User: The target is an actinomycete TetR-type helix-turn-helix protein: MVDRAVKNPYPVRMARPRSFDEKQVLNAVRDQFWDAGYAATSLEDLMRVSGLGKGSLYAAFGDKRQLFLRALRSYTDDSHGHLREALAEAPRALDALRMLLEAPIDDSTGADARRGCLMANSTCELGNADPEVLDHAHRTYETSTALIGDCVARAQREGDLPAGADPIALARALLAAQQGLVFMSRTGLDAATLTATARSLAAQLLPDHSGD

The starting binder is a nanobody: EVQLVESGGGVVQPGRSLRLSCAASGFTLSYYEMHWVRQAPGKGLEWIGNIKFGGSTNYNPSLKSLVTISRDDSTNTLYLQMNSLRAEDTAIYYCARERLYLFGPPSKDGGLDSWGKGTLVTVSS

This is the structural model for those sequences.
């Protein structure tokens, strides 16, 4: 995703009543946690990437754990906002559902290609030890399921998917498949193989309703 | 392999119109938010606008009345229509693909992960 300030310099924040932009700080610390994980991220790392001293960081966000939870929540809120927008913008709901699976895993520079999903990564690292991380993961999956399920129901009403299919069950299958593809991208699997896998999953889960 | 190839540039008289093309291969263009960006001689990059997955567009306010972004999904091609060209529109014009935020992290560089080589537009009498 392009940083909105760089991509569109004109519709920027008009007022800054504080000495820093909380969203910019949250994005920077999110990236640090995404790259290194929770345990391997030090307070000094957080100060470096945020540009804030210890006092400012703690006054605004609390300790490392609270800062992480804020960054994680910001990540999932942004992801859900983008998902909601993409599903709503699609001329046909089936196109959006296929996009969820068929769009290639982002094949940028090598470092970014293996980042995976911050929510899934955090569940793996912290889910057994931190009930708030686990609860947030559950809520994140529920929200994603609901959004995708509404899109499945819309595809059924549009005539592109069979009316008898359970929208929530299919939404969970699509979400599991999408998360699996994102996880597999972390293993160094090449883009062509990931694309072929996504197309196979789409063919199995979202059959062509045009009468093929 | 992801590729973006711009075309349609050249020398054009002030006041005329020009349409640039960006042929995409290796990915489904309509799944991505696509951008047009330009760089005038000796200047930095200037964002022109984008087109989102659903077809909605946003434009740099200073260029909004002069440009239109569209795409043709059947030919996997992005377009930039420019009207009432001025000498200050002389630039190299690039198309770029925005990384899908839904499936992975944004790039540390703001998420434009693939760029074309650009096409030169020269506006002169």
């Amino acid at each position: 995703m392009v940083d909105r300030a760089v991509k569109n310099p004109y519709p920027v924040r008009m007022a800054r009543p504080r000495s820093f932009d909380e969203k910019q700080v949250l994005n920077a610390v999110r990236d640090q946690f995404w790259d290194a994980g929770y345990a391997a991220t030090s307070l000094e790392d957080l100060m470096r990437v945020s540009g804030l001293g210890k006092g400012s960081l703690y006054a605004a966000f609390g300790d490392k754990r609270q800062l992480f939870l804020r960054a994680l929540r910001s990540y999932t809120d942004d992801s859900h906002g983008h998902l909601r927008e993409a599903l709503a913008e699609a001329p046909r709901a089936l196109d959006a559902l296929r996009m969820l699976l068929e769009a290639p895993i982002d094949d940028s520079t090598g470092a970014d290609a293996r980042r995976g999903c911050l929510m899934a990564n955090s569940t793996c690292e912290l889910g057994n030890a931190d009930p708030e991380v686990l609860d947030h993961a559950h809520r994140t999956y529920e929200t994603s399921t609901a959004l995708i399920g509404d899109c499945v129901a819309r595809a059924q009403r549009e005539g592109d998917l069979p009316a008898g299919a359970d929208p929530i069950a299919l939404a969970r299958a699509l979400l599991a498949a999408q998360q699996g593809l994102v996880f597999m991208s972390r293993t160094g699997l090449d883009a062509a193989t990931l694309t072929a896998t996504a197309r196979s999953l789409a063919a199995q889960l979202l059959p062509d309703h045009s009468g093929d | 392999e992801v590729q973006l190839v711009e075309s349609g540039g050249g020398v054009v008289q002030p006041g005329r119109s020009l349409r640039l093309s960006c042929a995409a291969s290796g990915f489904t263009l309509s799944y991505y938010e696509m951008h047009w960006v330009r760089q005038a001689p000796g200047k930095g990059l200037e964002w022109i606008g984008n087109i989102k997955f659903g077809g909605s567009t946003n434009y740099n306010p200073s260029l909004k009345s002069l440009v239109t972004i569209s795409r043709d999904d059947s030919t996997n091609t992005l377009y930039l229509q420019m009207n009432s060209l001025r000498a200050e529109d002389t630039a190299i014009y690039y198309c770029a693909r925005e990384r899908l935020y839904l499936f992975g992290p944004p790039s540390k560089d703001g998420g434009l992960d693939s760029w074309g080589k650009g096409t030169l537009v020269t506006v002169s009498s």

Where do they meet?

Expert: These structures and outcomes are computed predictions, not measurements. Numbering is sequential along each chain, rather than by an antibody scheme. The site is largely helical: binder Tyr31 in CDR1 and Phe53 in CDR2 lie against target Met99, while CDR3 reaches target Trp34, His82 and Gln178.

User: Binder CDR3 Pro105 contacts target Trp34 and Arg115, Lys108 sits near that arginine, and Asp113 grazes target Ser108. What would you anticipate from p.Pro105Gly, p.Lys108Pro and p.Asp113Leu?

Expert: A predicted improvement, making this the parent for further changes. The binder shifts: Gly105 and Pro108 touch lightly, Leu113 has no lasting contact, and Phe27 meets target Asp106. Removing charge repulsion may help, though no change is isolated.

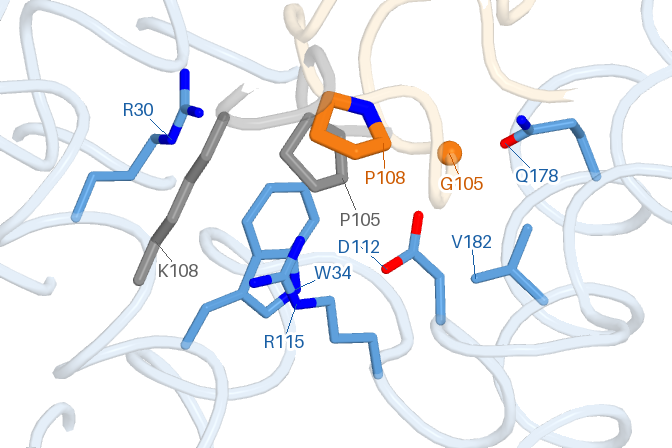
Changes p.Pro105Gly and p.Lys108Pro near target Arg30, Trp34 and Arg115, with the old binder overlaid on the new pose (old side chains gray, new orange, target blue). Each close-up shows one of several predicted models, with close polar atoms joined by dashes; a bond that most other predictions lack is treated as absent in the text.

User: Binder Phe53 rests on target Ala86, Ala90, Ala96 and Met99; CDR3 Glu98 has no stable partner. What consequence do p.Phe53Lys and p.Glu98Asp have?

Expert: Predicted binding weakens, so the parent stays. No reliable pose emerges; lysine's charge plausibly suits that nonpolar patch poorly.

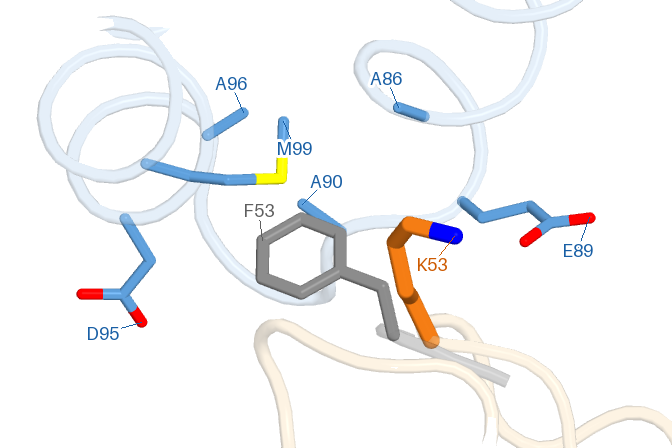
Change p.Phe53Lys beside target Ala86, Ala90 and Met99.

User: In CDR3, Leu100 contacts target Met99, Ala103 and Asp107, and Tyr101 contacts target His82. How would a binder carrying p.Leu100Arg and p.Tyr101Phe fare?

Expert: Likely better than the parent, which it replaces. In a shifted pose, Arg100 keeps target Met99 and Ala103, while Phe101 adds target Trp34, Tyr75 and Ser79. The neighboring binder backbone hydrogen-bonds to target Gln178 and Gln179. Losing the hydroxyl may let the ring settle among aromatics.

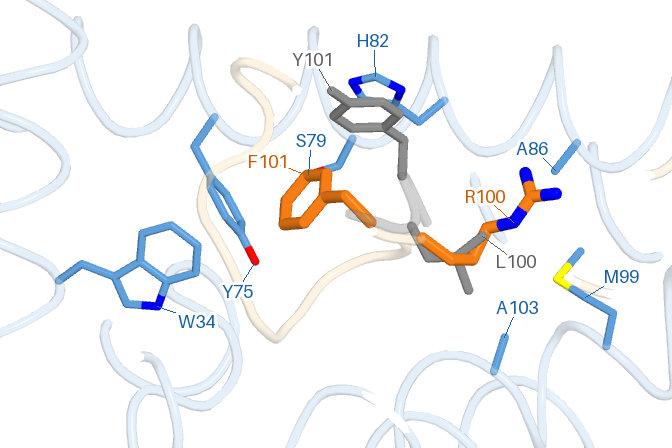
Changes p.Leu100Arg and p.Tyr101Phe with target Trp34, Tyr75 and Met99.

User: Binder Phe53 covers the target patch around Ala90. In CDR3, Gly104's backbone bonds to target Tyr75, and Gly111 brushes target Val6. Evaluate p.Phe53Met, p.Gly104Lys and p.Gly111Asp: better, worse or equivalent?

Expert: A worse binder by prediction, and not kept. Met53 retains most contacts, but the new charged residues touch only lightly, and binder Phe101 loses target Tyr75 and Ser79. Replacing the glycines may disturb the loop.

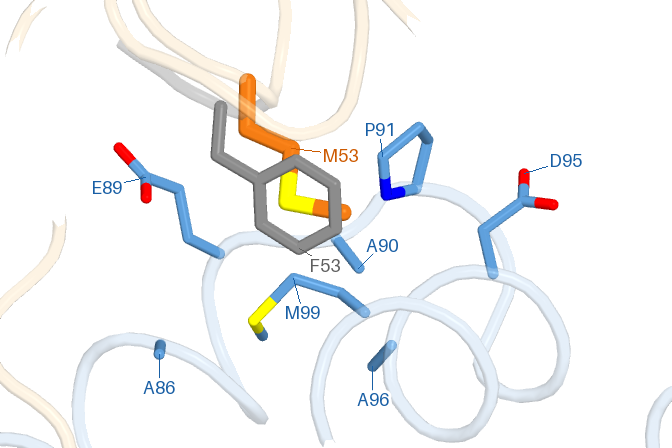
Change p.Phe53Met beside target Glu89, Ala90 and Met99.

User: Binder Phe101 and Gly104 both touch target Tyr75, the former also Trp34, Ser79 and His82. Do p.Phe101Gly and p.Gly104Leu strengthen binding?

Expert: No, modelled binding weakens, and the parent stands. Leu104 reaches target Cys117, Thr140 and Tyr141 as the pose moves, but Gly101 only grazes target His82. The gains may not repay the lost ring.

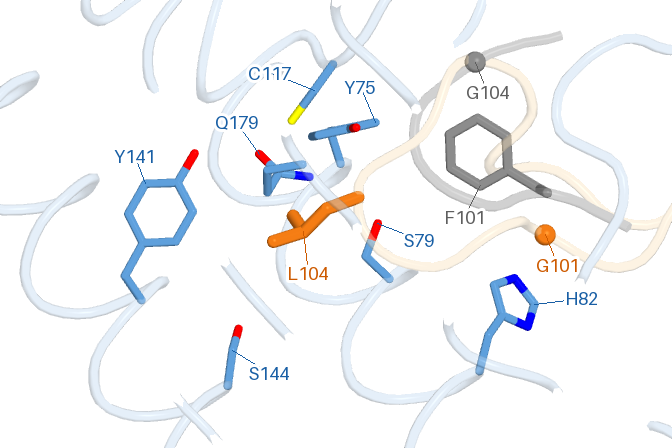
Changes p.Phe101Gly and p.Gly104Leu near target His82 and Tyr141, with the old binder overlaid on the new pose.

User: CDR3 Phe103 nestles against target Ser79, His80, Cys117 and Thr140. What would you anticipate from p.Phe103Arg?

Expert: A large predicted decline, so it is dropped. The binder cannot be placed confidently; this mostly uncharged pocket probably accommodates a ring better than a charge.

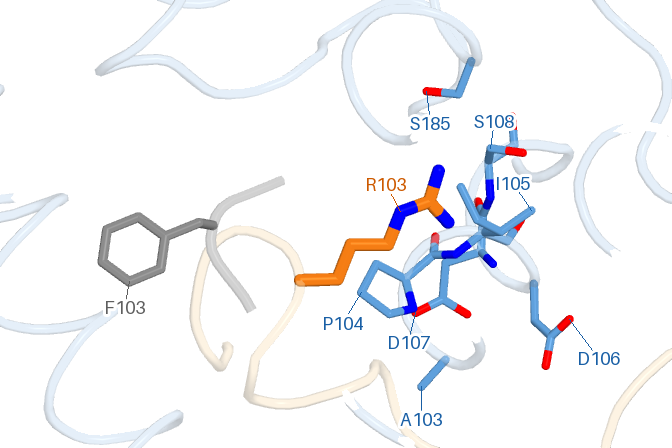
Change p.Phe103Arg overlaid on the parent's pose, with target Pro104, Asp106 and Asp107.

User: What consequence does p.Phe103Thr have in that same pocket?

Expert: Expected binding becomes much weaker, so Phe103 stays. Again no pose is dependable. Threonine is small and neutral, suggesting the pocket needs nonpolar bulk as well.

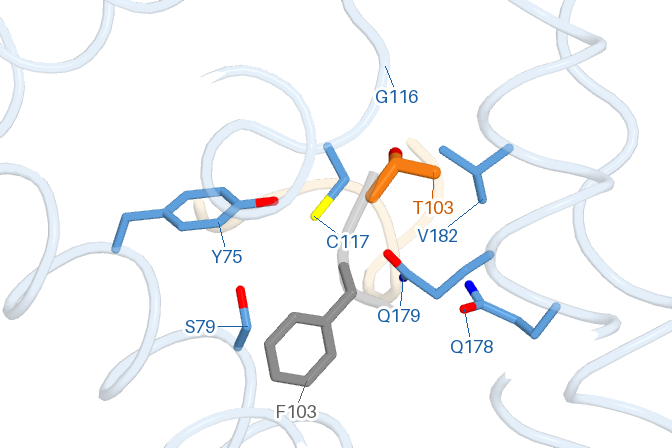
Change p.Phe103Thr with target Ser79, Cys117 and Gln179.

User: Binder Tyr31 lies against target Arg98, Met99 and Glu102. How would p.Tyr31Ala fare?

Expert: Likely far worse than the parent, which remains. There is no trustworthy pose, but a methyl group presumably cannot cover the surface the ring did.

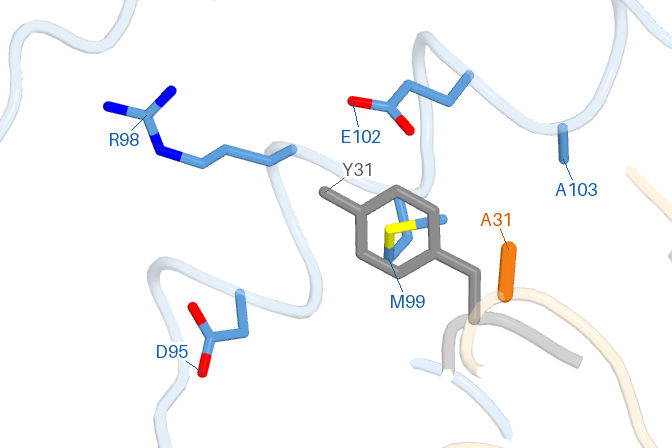
Change p.Tyr31Ala beside target Arg98, Met99 and Glu102.

User: CDR1 Tyr32 touches and hydrogen-bonds to target Ala103 and Asp106. How do you evaluate p.Tyr32His?

Expert: A better predicted binder, and the new parent. His32 keeps only the packing against target Ala103, but binder Thr28 gains a hydrogen bond to target Glu102, and binder Leu102 meets target His82. The smaller ring may let its neighbors settle.

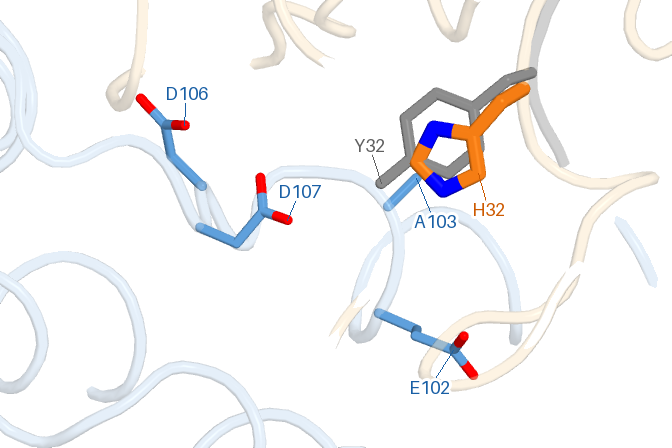
Change p.Tyr32His near target Glu102, Ala103 and Asp106.

User: Binder Phe53 contacts target Glu89, Ala90, Asp95, Ala96 and Met99; binder Arg100 contacts target Met99 and Ala103. Do p.Phe53Met and p.Arg100Pro bring stronger binding?

Expert: No, computed binding weakens, and the pair is discarded. Met53 lacks the contacts with target Glu89 and Ala96, and Pro100 loses target Met99. Proline's short reach or rigidity could be responsible, but this variant cannot separate the changes.

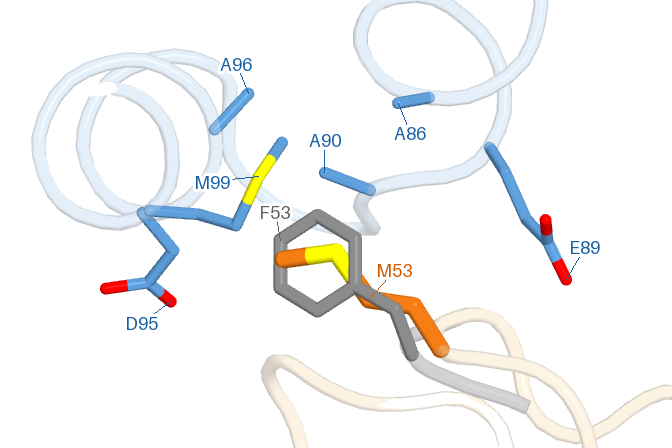
Change p.Phe53Met among target Ala90, Asp95 and Met99.

User: With binder Tyr31 still against target Arg98, Met99 and Glu102, what would you anticipate from p.Tyr31Pro?

Expert: A steep predicted decline, leaving the parent in place. No convincing pose forms. Proline removes the aromatic surface and may also distort CDR1.

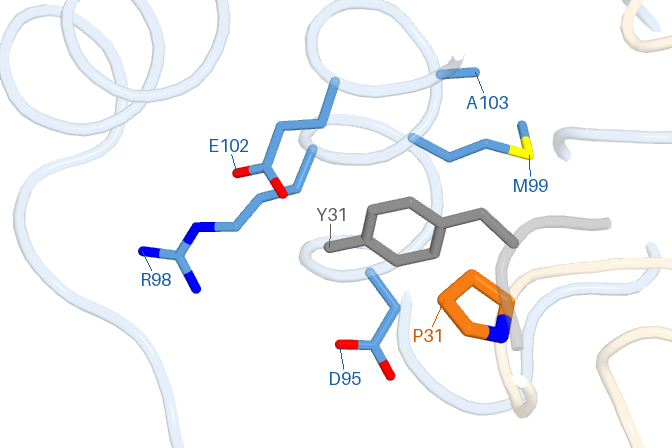
Change p.Tyr31Pro beside target Arg98, Met99 and Glu102.

User: What consequence does the reversion p.Arg100Leu have, given arginine's contacts with target Met99 and Ala103?

Expert: Predicted binding becomes weaker, so Arg100 stays. Leu100 trades that packing for a backbone hydrogen bond to target Asp107. The pose moves, and binder Thr28 loses its bonds to target Glu102 and Arg199. Arginine's long side chain may help hold the binder's orientation.

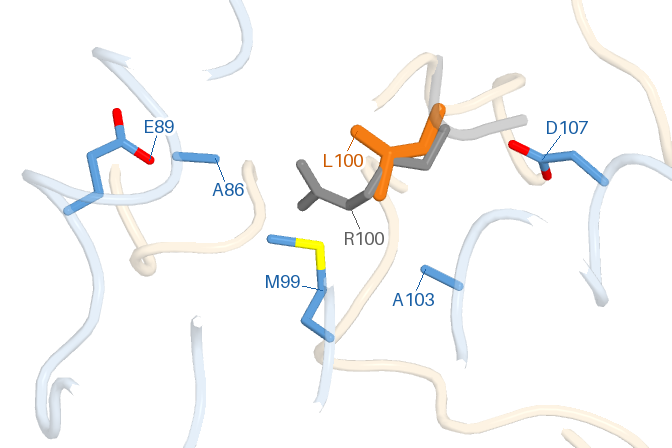
Change p.Arg100Leu with target Met99, Ala103 and Asp107.

User: How would p.Tyr31Trp fare on tyrosine's patch of target Arg98, Met99 and Glu102?

Expert: Likely worse than the parent, so it is not adopted. Trp31 adds target Asp95 and hydrogen-bonds to Glu102, yet binder Thr28 loses its hydrogen bonds. The larger ring may displace its neighbors.

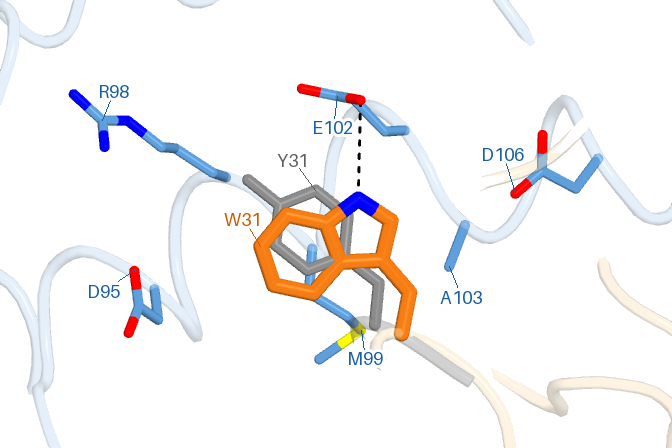
Change p.Tyr31Trp near target Asp95, Arg98 and Glu102.

User: Binder Tyr31 and Phe53 share target Met99, while CDR3 Leu112 has no consistent contact. Evaluate p.Tyr31His, p.Phe53Thr and p.Leu112Val.

Expert: A far worse binder by prediction, and not retained. Without a reliable pose, contacts cannot explain it, though shrinking both aromatics probably costs packing.

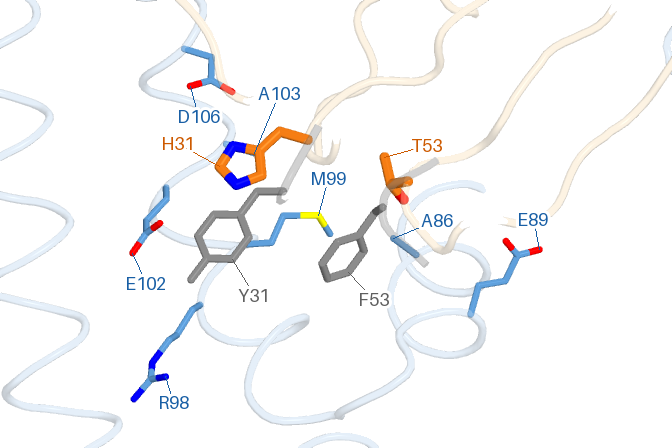
Changes p.Tyr31His and p.Phe53Thr with target Glu89, Met99 and Glu102.

User: Does p.Tyr31Val strengthen binding where tyrosine meets target Arg98, Met99 and Glu102?

Expert: No, modelled binding weakens, so Tyr31 stays. Val31 exchanges target Arg98 for Ala103. The shifted binder gains contacts with target Asp106 and Asp107, but its Phe101 and Leu102 leave target His82. Valine seems too short to replace the ring.

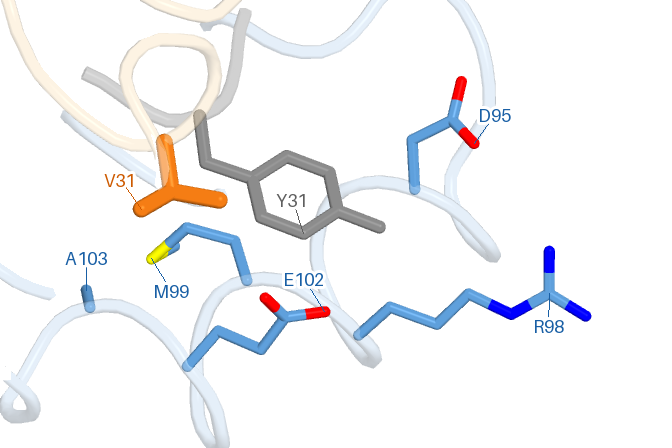
Change p.Tyr31Val beside target Met99, Glu102 and Ala103.

User: Binder Phe53 still contacts target Glu89, Ala90, Asp95, Ala96 and Met99. What would you anticipate from p.Phe53Met alone?

Expert: A predicted improvement, which is carried forward. Met53 keeps those partners except Ala96, along with the backbone hydrogen bond to target Glu89. The contacts do not explain the gain, though a flexible side chain may fit better. Since this parent worsens when p.Arg100Pro accompanies the change, proline is the likely liability in that pair.

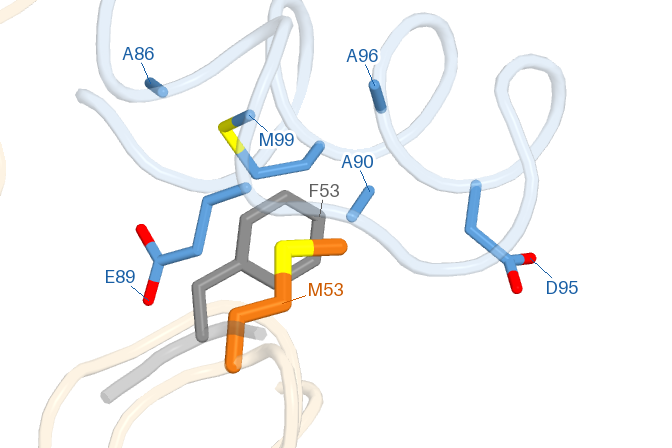
Change p.Phe53Met with target Glu89, Ala96 and Met99.

User: Which design is best overall?

Expert: This latest variant, predicted to bind far better than the start: EVQLVESGGGVVQPGRSLRLSCAASGFTLSYHEMHWVRQAPGKGLEWIGNIKMGGSTNYNPSLKSLVTISRDDSTNTLYLQMNSLRAEDTAIYYCARERRFLFGGPSPDGGLLSWGKGTLVTVSS

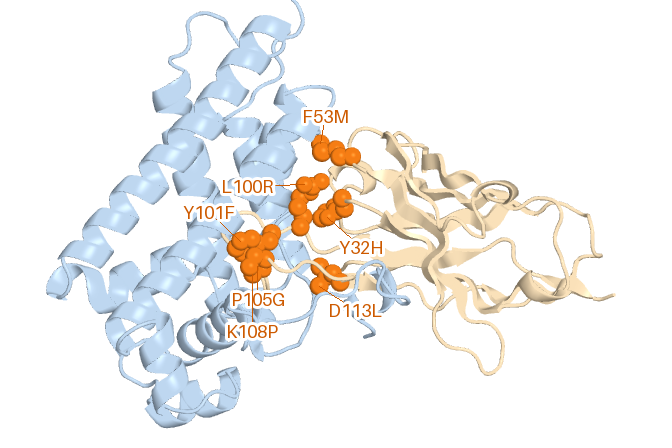
The final complex, with target pale blue, binder pale orange and side chains differing from the start as orange spheres.

User: What does this target want from a binder?

Expert: The predictions favor a hydrophobic CDR3 tip: Phe101 against target Trp34 and Tyr75, Leu102 against target Leu83 and Leu100, and especially Phe103 by target His80 and Cys117. Around target Met99 and Ala103, they favor binder tyrosine at 31, the smaller histidine at 32, flexible, nonpolar methionine at 53 and arginine at 100, which in the final model forms a salt bridge with target Glu89. Binder Gly105, Pro108 and Leu113 are supported only as a group.

They disfavor smaller or larger replacements for binder Tyr31, charged or small residues at 103, and leucine or proline at 100. Lysine or threonine at 53 and replacements for Gly104 also look risky, though they appear only alongside other changes.